# Mutating a nanobody against a PadR family regulator

The target was a PadR family transcriptional regulator from Streptomycetaceae: MDPSQLLKGVLDLAVLAVLREEDGYGYDVLRRLRKAGLDDVGDASVYGTLRRLYNAGLLTSYVVASDEGPNRKYYALNEPGRQRFRESTDTWNSFARTMSELVGETR

The starting binder was a nanobody of 118 residues: QVQLQESGGGLVQAGGSLRLSCAASGTTFSGDEMGWYRQAPGKEREFVATIDSDGETNYADSVKGRFTISRDNAKNTVYLQMNSLKPEDTAVYYCAVWPLGRPTPEYWGQGTQVTVSS

Predicted structure:
């Protein structure tokens, strides 16, 4: 299985997890995902995920002013976003348990 | 990779107007912010204006009230409407893109010349 296809199934959850820990702007989210071990995540994937979650009403954003360039746009979970994170975490944990049993995880 | 194509520069008399365009294209375009810098001969490149994908803008003090930045997200194109032009606005204008809001621009256009005659 191509690791990038596996990532597609969980990227929303991964982004919610990063933002649940601390608000972040897009590049900060990318850096934190990569630091967590998702090395193949790219700019377009993070951008698309943030826009999708924002348009779905799961994130809010705020702007930090700049004198010399773009204002920096931070994303934060709102209460619907925190609820989606909890639900998606439960779904993931159940799925991961089932897959571990199916593939013959020893011990 | 992102490619930037500027257009709309030229020669104009003081008090006149110009509209610059910059189209961004690429297979992985992810620019949250787009904007403009300018560089006059012998001077440092200076910030002009930015706009993000939600339409939030930022302007240099020297152009506030005269320049308006706007954006068409469907076309990945940013525009700079320049009104009440002054000779000191004479410069090469560069389009810039900040993917994911990076601290510095990742991509630059080749520039378009704006010359304002007195």
């Amino acid at each position: 299985m191509d690791p990038s296809q596996l990532l597609k199934g969980v990227l929303d959850l991964a982004v919610l997890a990063v933002l649940r820990e601390e608000d972040g702007y897009g590049y900060d989210v990318l850096r934190r995902l990569r630091k967590a071990g998702l090395d193949d995540v790219g700019d377009a994937s993070v951008y698309g995920t943030l826009r999708r979650l924002y348009n779905a009403g799961l994130l809010t954003s705020y702007v930090v002013a700049s004198d010399e360039g773009p204002n920096r746009k931070y994303y934060a979970l709102n209460e619907p976003g925190r609820q989606r994170f909890r639900e998606s975490t439960d779904t993931w944990n159940s799925f991961a348990r089932t897959m571990s049993e199916l593939v013959g995880e020893t011990r | 990779q992102v490619q930037l194509q500027e257009s709309g520069g030229g020669l104009v008399q003081a008090g006149g107007s110009l509209r610059l365009s910059c189209a961004a294209s690429g297979t992985t375009f992810s620019g949250d912010e787009m904007g403009w810098y300018r560089q006059a001969p012998g001077k440092e490149r200076e910030f002009v204006a930015t706009i993000d994908s939600d339409g939030e803008t930022n302007y240099a003090d020297s152009v506030k009230g005269r320049f308006t930045i706007s954006r068409d997200n469907a076309k990945n194109t940013v525009y700079l409407q320049m009104n009440s032009l002054k000779p000191e606005d004479t410069a090469v204008y560069y389009c810039a893109v900040w993917p994911l809001g990076r601290p510095t621009p990742e991509y630059w256009g080749q520039g378009t010349q704006v010359t304002v005659s007195s």

The site included the target's helical residues G26, Y27, L30, D43, V46, Y47 and R51, the loop from S66 to N71, and the strand residues R72 and K73. Numbering runs sequentially along each chain rather than following an antibody scheme.

All structures and changes in binding described here were computed, not measured. Each variant was compared with the baseline, the best design up to that point.

## L100Q

The binder's L100, in CDR3, nestled among the target's G26, Y27, L30, D43, V46 and Y47, and made a backbone hydrogen bond with Y27. Glutamine in its place was predicted to diminish binding sharply. No reliable binding pose emerged, probably because a polar amide suited this largely nonpolar pocket poorly.

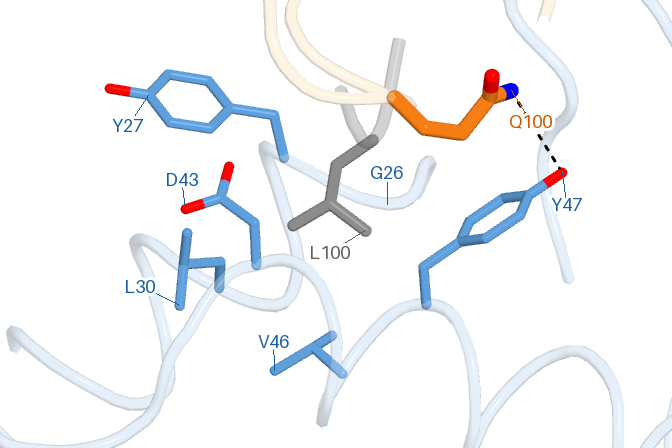
L100Q beside the target's Y27, L30, D43, V46 and Y47, with the old side chain gray, the new one orange and target residues blue. Throughout, dashed lines are the polar contacts of just the one model drawn; the description keeps to bonds found in a majority of the models.

## D54S

In CDR2, D54 formed salt bridges with the target's R51 and K73. The serine variant underperformed badly in silico. It could not be placed on the target with confidence, suggesting that the charge pairing helped anchor CDR2.

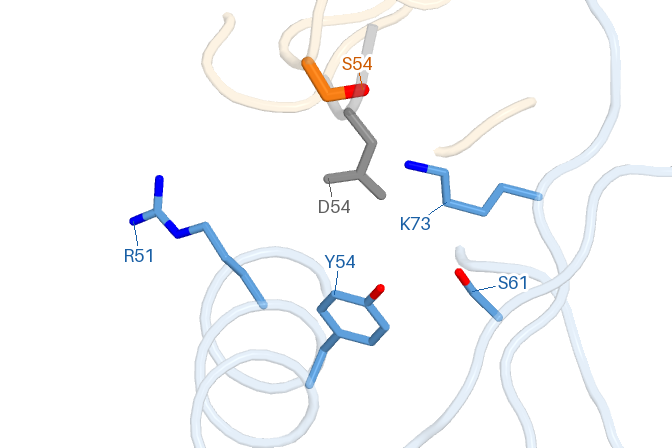
D54S with the target's R51, Y54, S61 and K73.

## P99I

P99, in CDR3, only grazed the target's D43. Changing it to isoleucine had a positive predicted effect, and P99I joined the baseline. I99 packed against D43, although the binder's P103 lost its contact with the target's Y27. The extra packing, or release from proline's backbone constraint, may have helped.

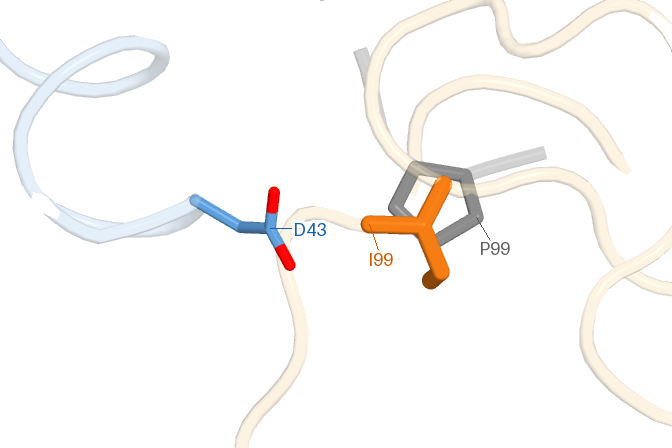
P99I next to the target's D43.

## L100F

This mutation put an aromatic ring in place of the leucine that filled the pocket between the target's Y27 and Y47. The predicted effect was strongly negative. F100 touched the target's D43, A44 and Y47, but lost G26, Y27, L30 and V46, along with the backbone hydrogen bond. The ring seemed too bulky to sit where leucine had, so hydrophobicity alone was apparently not enough.

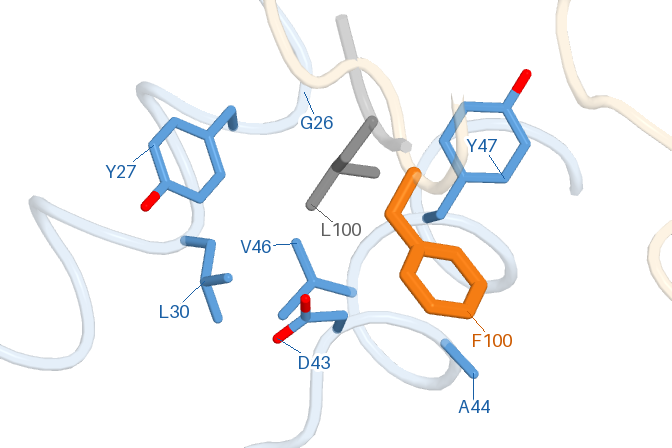
L100F with the target's Y27, L30, D43, A44, V46 and Y47.

## I99T

Threonine replaced the CDR3 isoleucine that rested on the target's D43, and the variant underperformed in silico. T99 hydrogen-bonded to D43, while the binder's S30 and T50 lost packing on the target's Y47 and G69, respectively. A hydrogen bond that competes with water may have been worth less than isoleucine's larger packing surface.

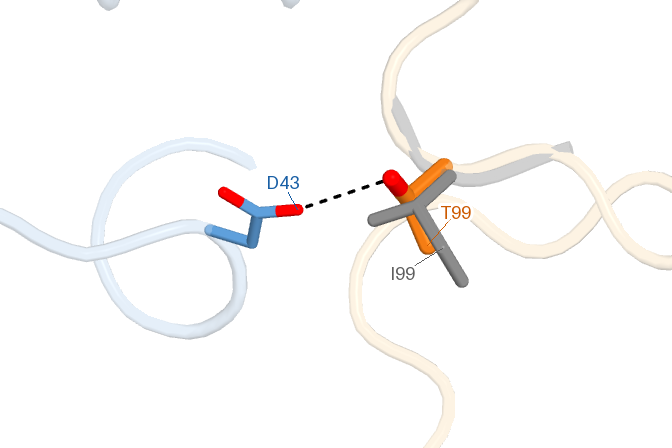
I99T next to the target's D43.

## R102N

R102, in CDR3, lay against the target's Y27 and formed a salt bridge with D43. Asparagine here was predicted to weaken binding greatly. The model gave no dependable pose, plausibly because the short, neutral side chain lacked both arginine's reach and its charge.

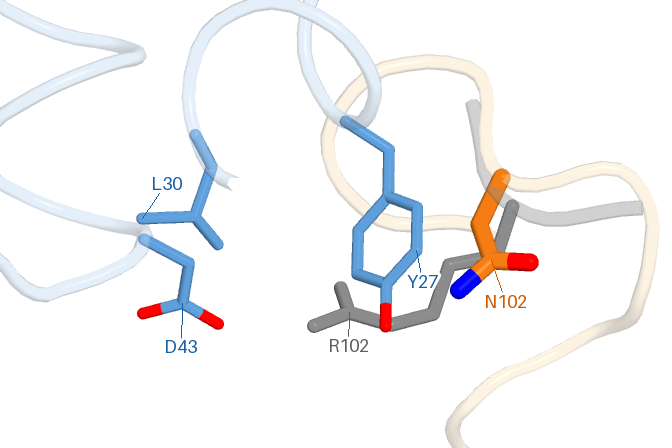
R102N with the target's Y27, L30 and D43.

## R102W

The same arginine, with its contacts to the target's Y27 and D43, was next changed to tryptophan. Again the predicted effect was large and negative, and the pose was uncertain. An indole could in principle stack on tyrosine, but it could not supply the salt bridge.

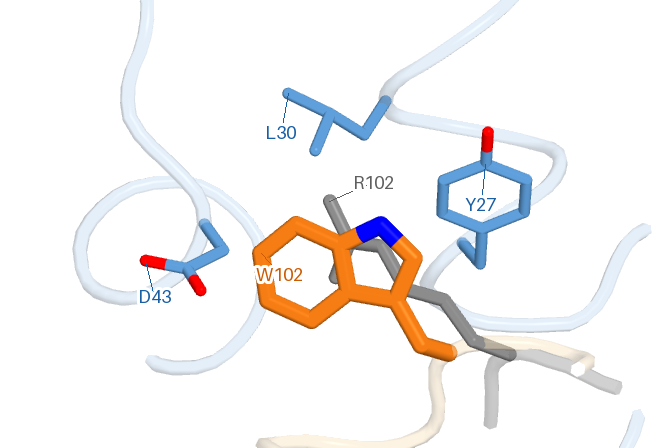
R102W with the target's Y27, L30 and D43.

## N58T

N58, in CDR2, hydrogen-bonded to the backbone of the target's S66 and G69 and packed against N71. Threonine was predicted to diminish binding. T58 only brushed N71, and the binder's F47 and T50 lost packing on the target's E68 and G69, respectively. Asparagine's amide probably held this loop in a way the shorter side chain could not.

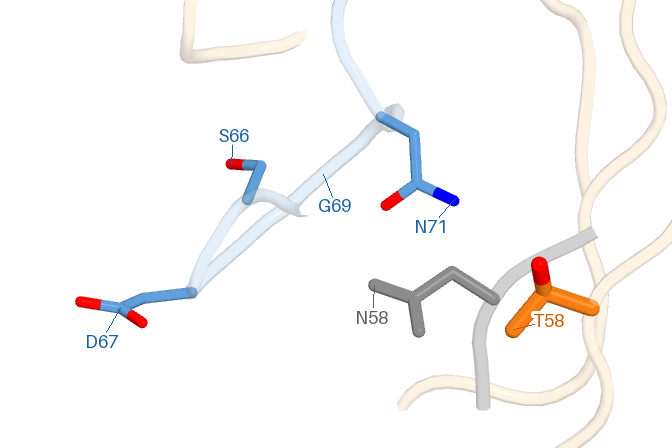
N58T with the target's S66, D67, G69 and N71.

## I99E

Glutamate took the place of the CDR3 isoleucine packed against the target's D43. The predicted effect was negative. E99 brought its carboxylate close to that of D43, likely trading useful packing for repulsion.

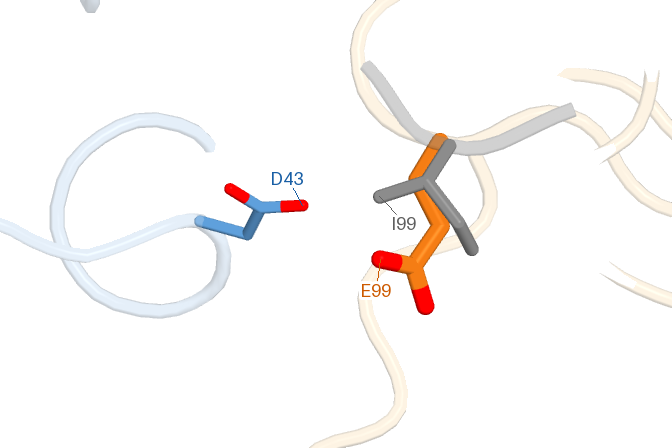
I99E next to the target's D43.

## W98Y

W98, in CDR3, packed against P70 in the target's loop. With tyrosine there, the design fell far below the baseline in silico, and no trustworthy pose was found. Proline often stacks well on aromatic rings, and tryptophan's broader face may have been needed to support this loop.

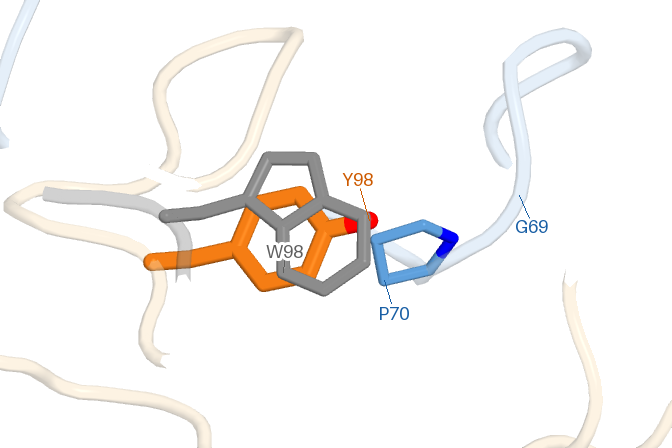
W98Y with the target's G69 and P70.

## N58S

Serine replaced the CDR2 asparagine that bonded to the backbone of the target's S66 and G69. This variant underperformed in silico. S58 made only marginal contact with the target's N71, and the binder's T50 again came away from G69. As with threonine, a short hydroxyl side chain seemed unable to stand in for the amide.

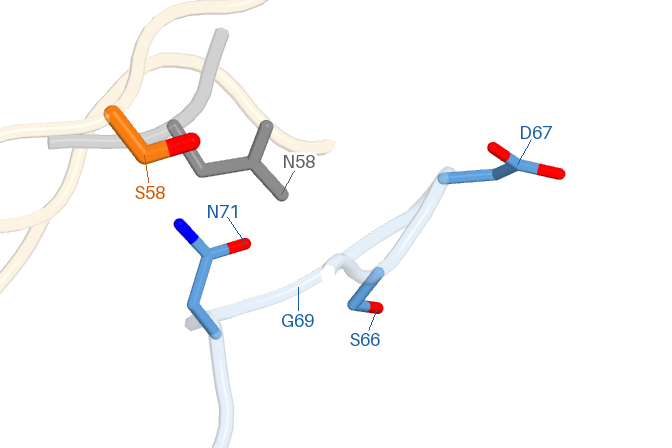
N58S with the target's S66, D67, G69 and N71.

## E56P

E56, in CDR2, leaned on the target's V63. Proline was predicted to reduce binding. P56 had no persistent contact with the target, and its rigid ring may also have disturbed the backbone between the binder's D54 and N58.

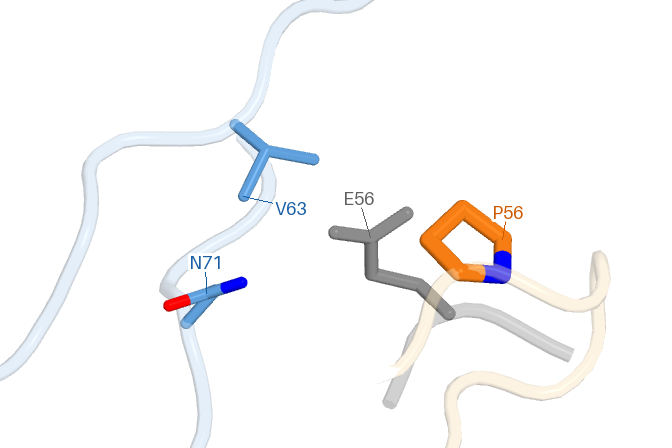
E56P with the target's V63 and N71.

## R102E

This mutation reversed the charge of the CDR3 arginine that touched the target's Y27 and paired with D43. The predicted effect was negative. E102 still packed on Y27, but both it and the binder's E106 now sat near D43, presumably repelling it. The contacts did not explain why this cost less than asparagine or tryptophan had.

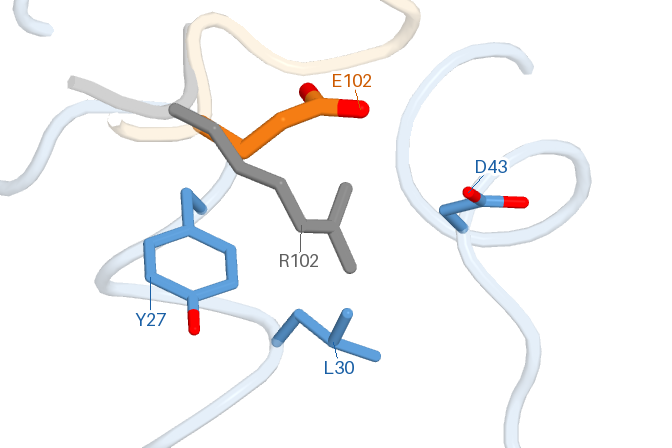
R102E with the target's Y27, L30 and D43.

## P103T

In the current baseline, P103 of CDR3 made only glancing contact with the target's R72. The threonine variant underperformed in silico. T103 touched R72 just as lightly, so the contacts offered no explanation, though proline may have been helping to shape CDR3.

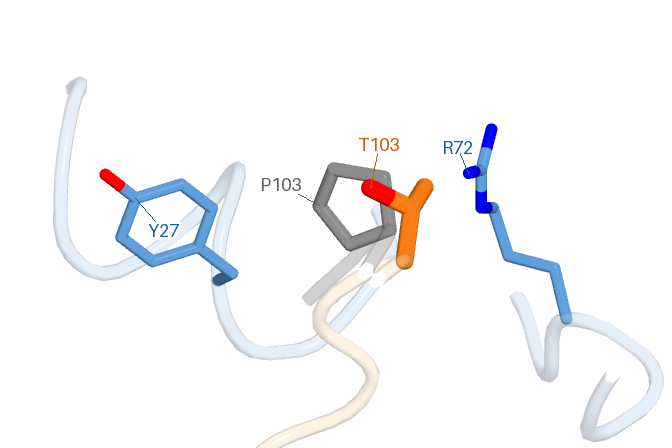
P103T with the target's Y27 and R72.

## R102P

Proline replaced the arginine that spanned the target's Y27 and D43, and was predicted to diminish binding. P102 packed against the target's P70 and R72 instead, and the binder's L100 lost its backbone hydrogen bond to Y27. New hydrogen bonds from the binder's G31 to the target's Y47, and from N58 to the target's N71, apparently did not make up for losing that bond and the salt bridge.

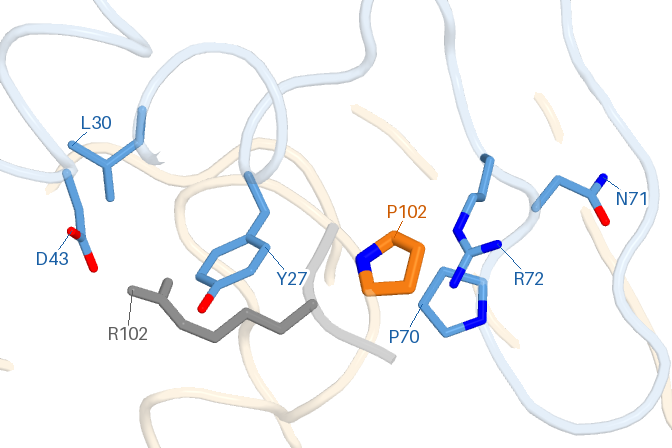
R102P with the target's Y27, L30, D43, P70, N71 and R72.

## D32A

D32, in CDR1, packed against the target's Y47. The alanine variant outperformed the baseline in silico, so D32A was carried forward alongside P99I. A32 made no lasting target contact. The binder's P103 regained the target's Y27, while the binder's D52 lost its salt bridge to K73. These shifts did not clearly explain the gain, but removing a carboxylate from beside an aromatic ring may have lowered the cost of shedding water.

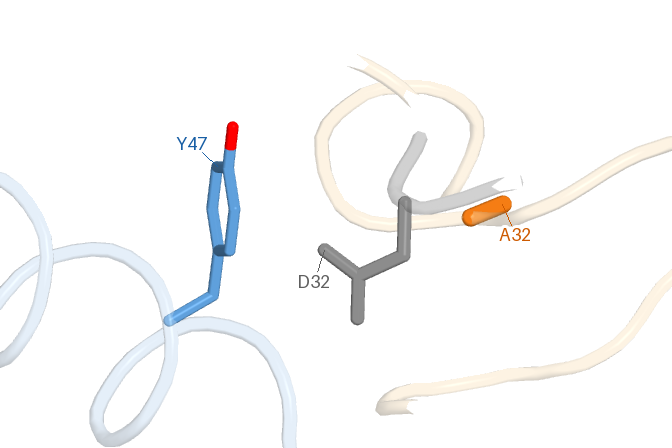
D32A next to the target's Y47.

## P103L

With P103 now resting on the target's Y27, it was mutated to leucine. The predicted effect was strongly negative. L103 packed on the target's R72 instead, and a regained hydrogen bond from the binder's framework Y37 to the target's E68 backbone did not compensate. Together with P103T, this suggested that proline's ring mattered for the shape of CDR3.

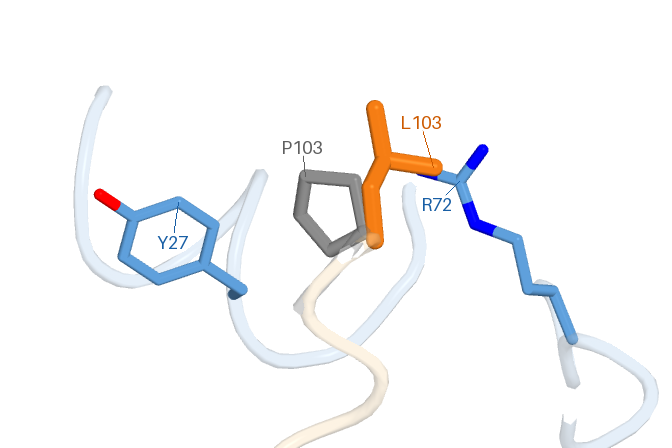
P103L with the target's Y27 and R72.

## D54H

Histidine replaced the CDR2 aspartate that paired with the target's R51 and K73. It was predicted to diminish binding. H54 formed neither salt bridge and only skimmed K73. Like the serine result, this pointed to a need for negative charge here.

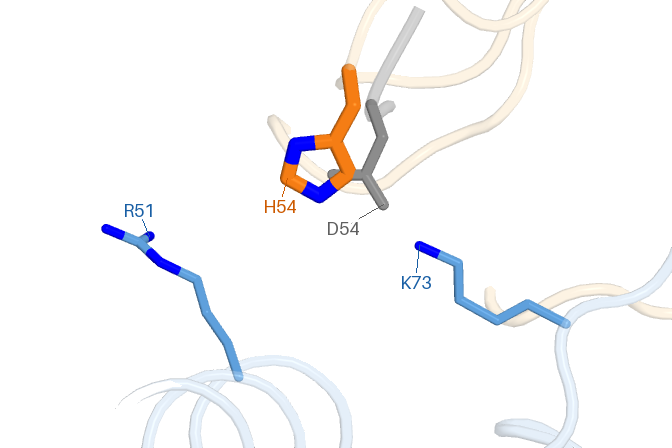
D54H with the target's R51 and K73.

## The best design

The best design combined D32A and P99I: QVQLQESGGGLVQAGGSLRLSCAASGTTFSGAEMGWYRQAPGKEREFVATIDSDGETNYADSVKGRFTISRDNAKNTVYLQMNSLKPEDTAVYYCAVWILGRPTPEYWGQGTQVTVSS

It far outperformed the starting nanobody in silico, although its modelled interface was only moderately confident. That model also showed hydrogen bonds from the binder's S53 to the target's Y47, from T50 to the target's G69 backbone, and from the G101 backbone to the target's R72.

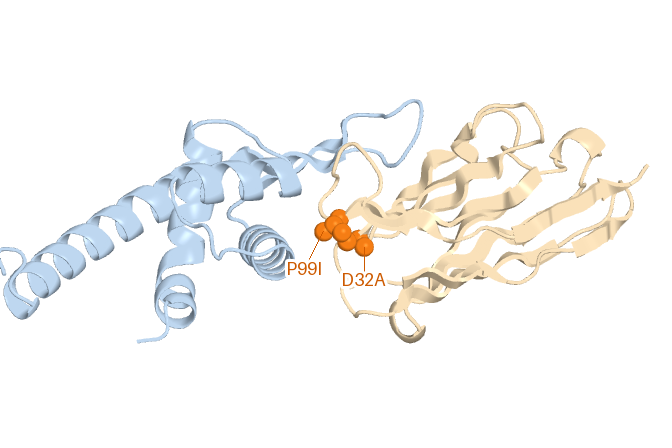
The final complex, with the target pale blue, the binder pale orange and the side chains changed by D32A and P99I as orange spheres.

## What this target wants from a binder

The predictions favored leucine at binder position 100, in the pocket lined by the target's Y27, L30, V46 and Y47, over both a polar amide and a bulky ring. They also favored matched charges: arginine at 102 against the target's D43, and aspartate at 54 against its R51 and K73.

The target's S66 to N71 loop was best served in the models by tryptophan at binder position 98, packing on P70, and asparagine at 58, bonding to the backbone. Isoleucine was preferred at 99, proline at 103, alanine over aspartate at 32, and glutamate over proline at 56.

The predictions argued against placing acidic side chains near the target's D43, removing the binder's charge at 54 or 102, and shortening the side chain at 58.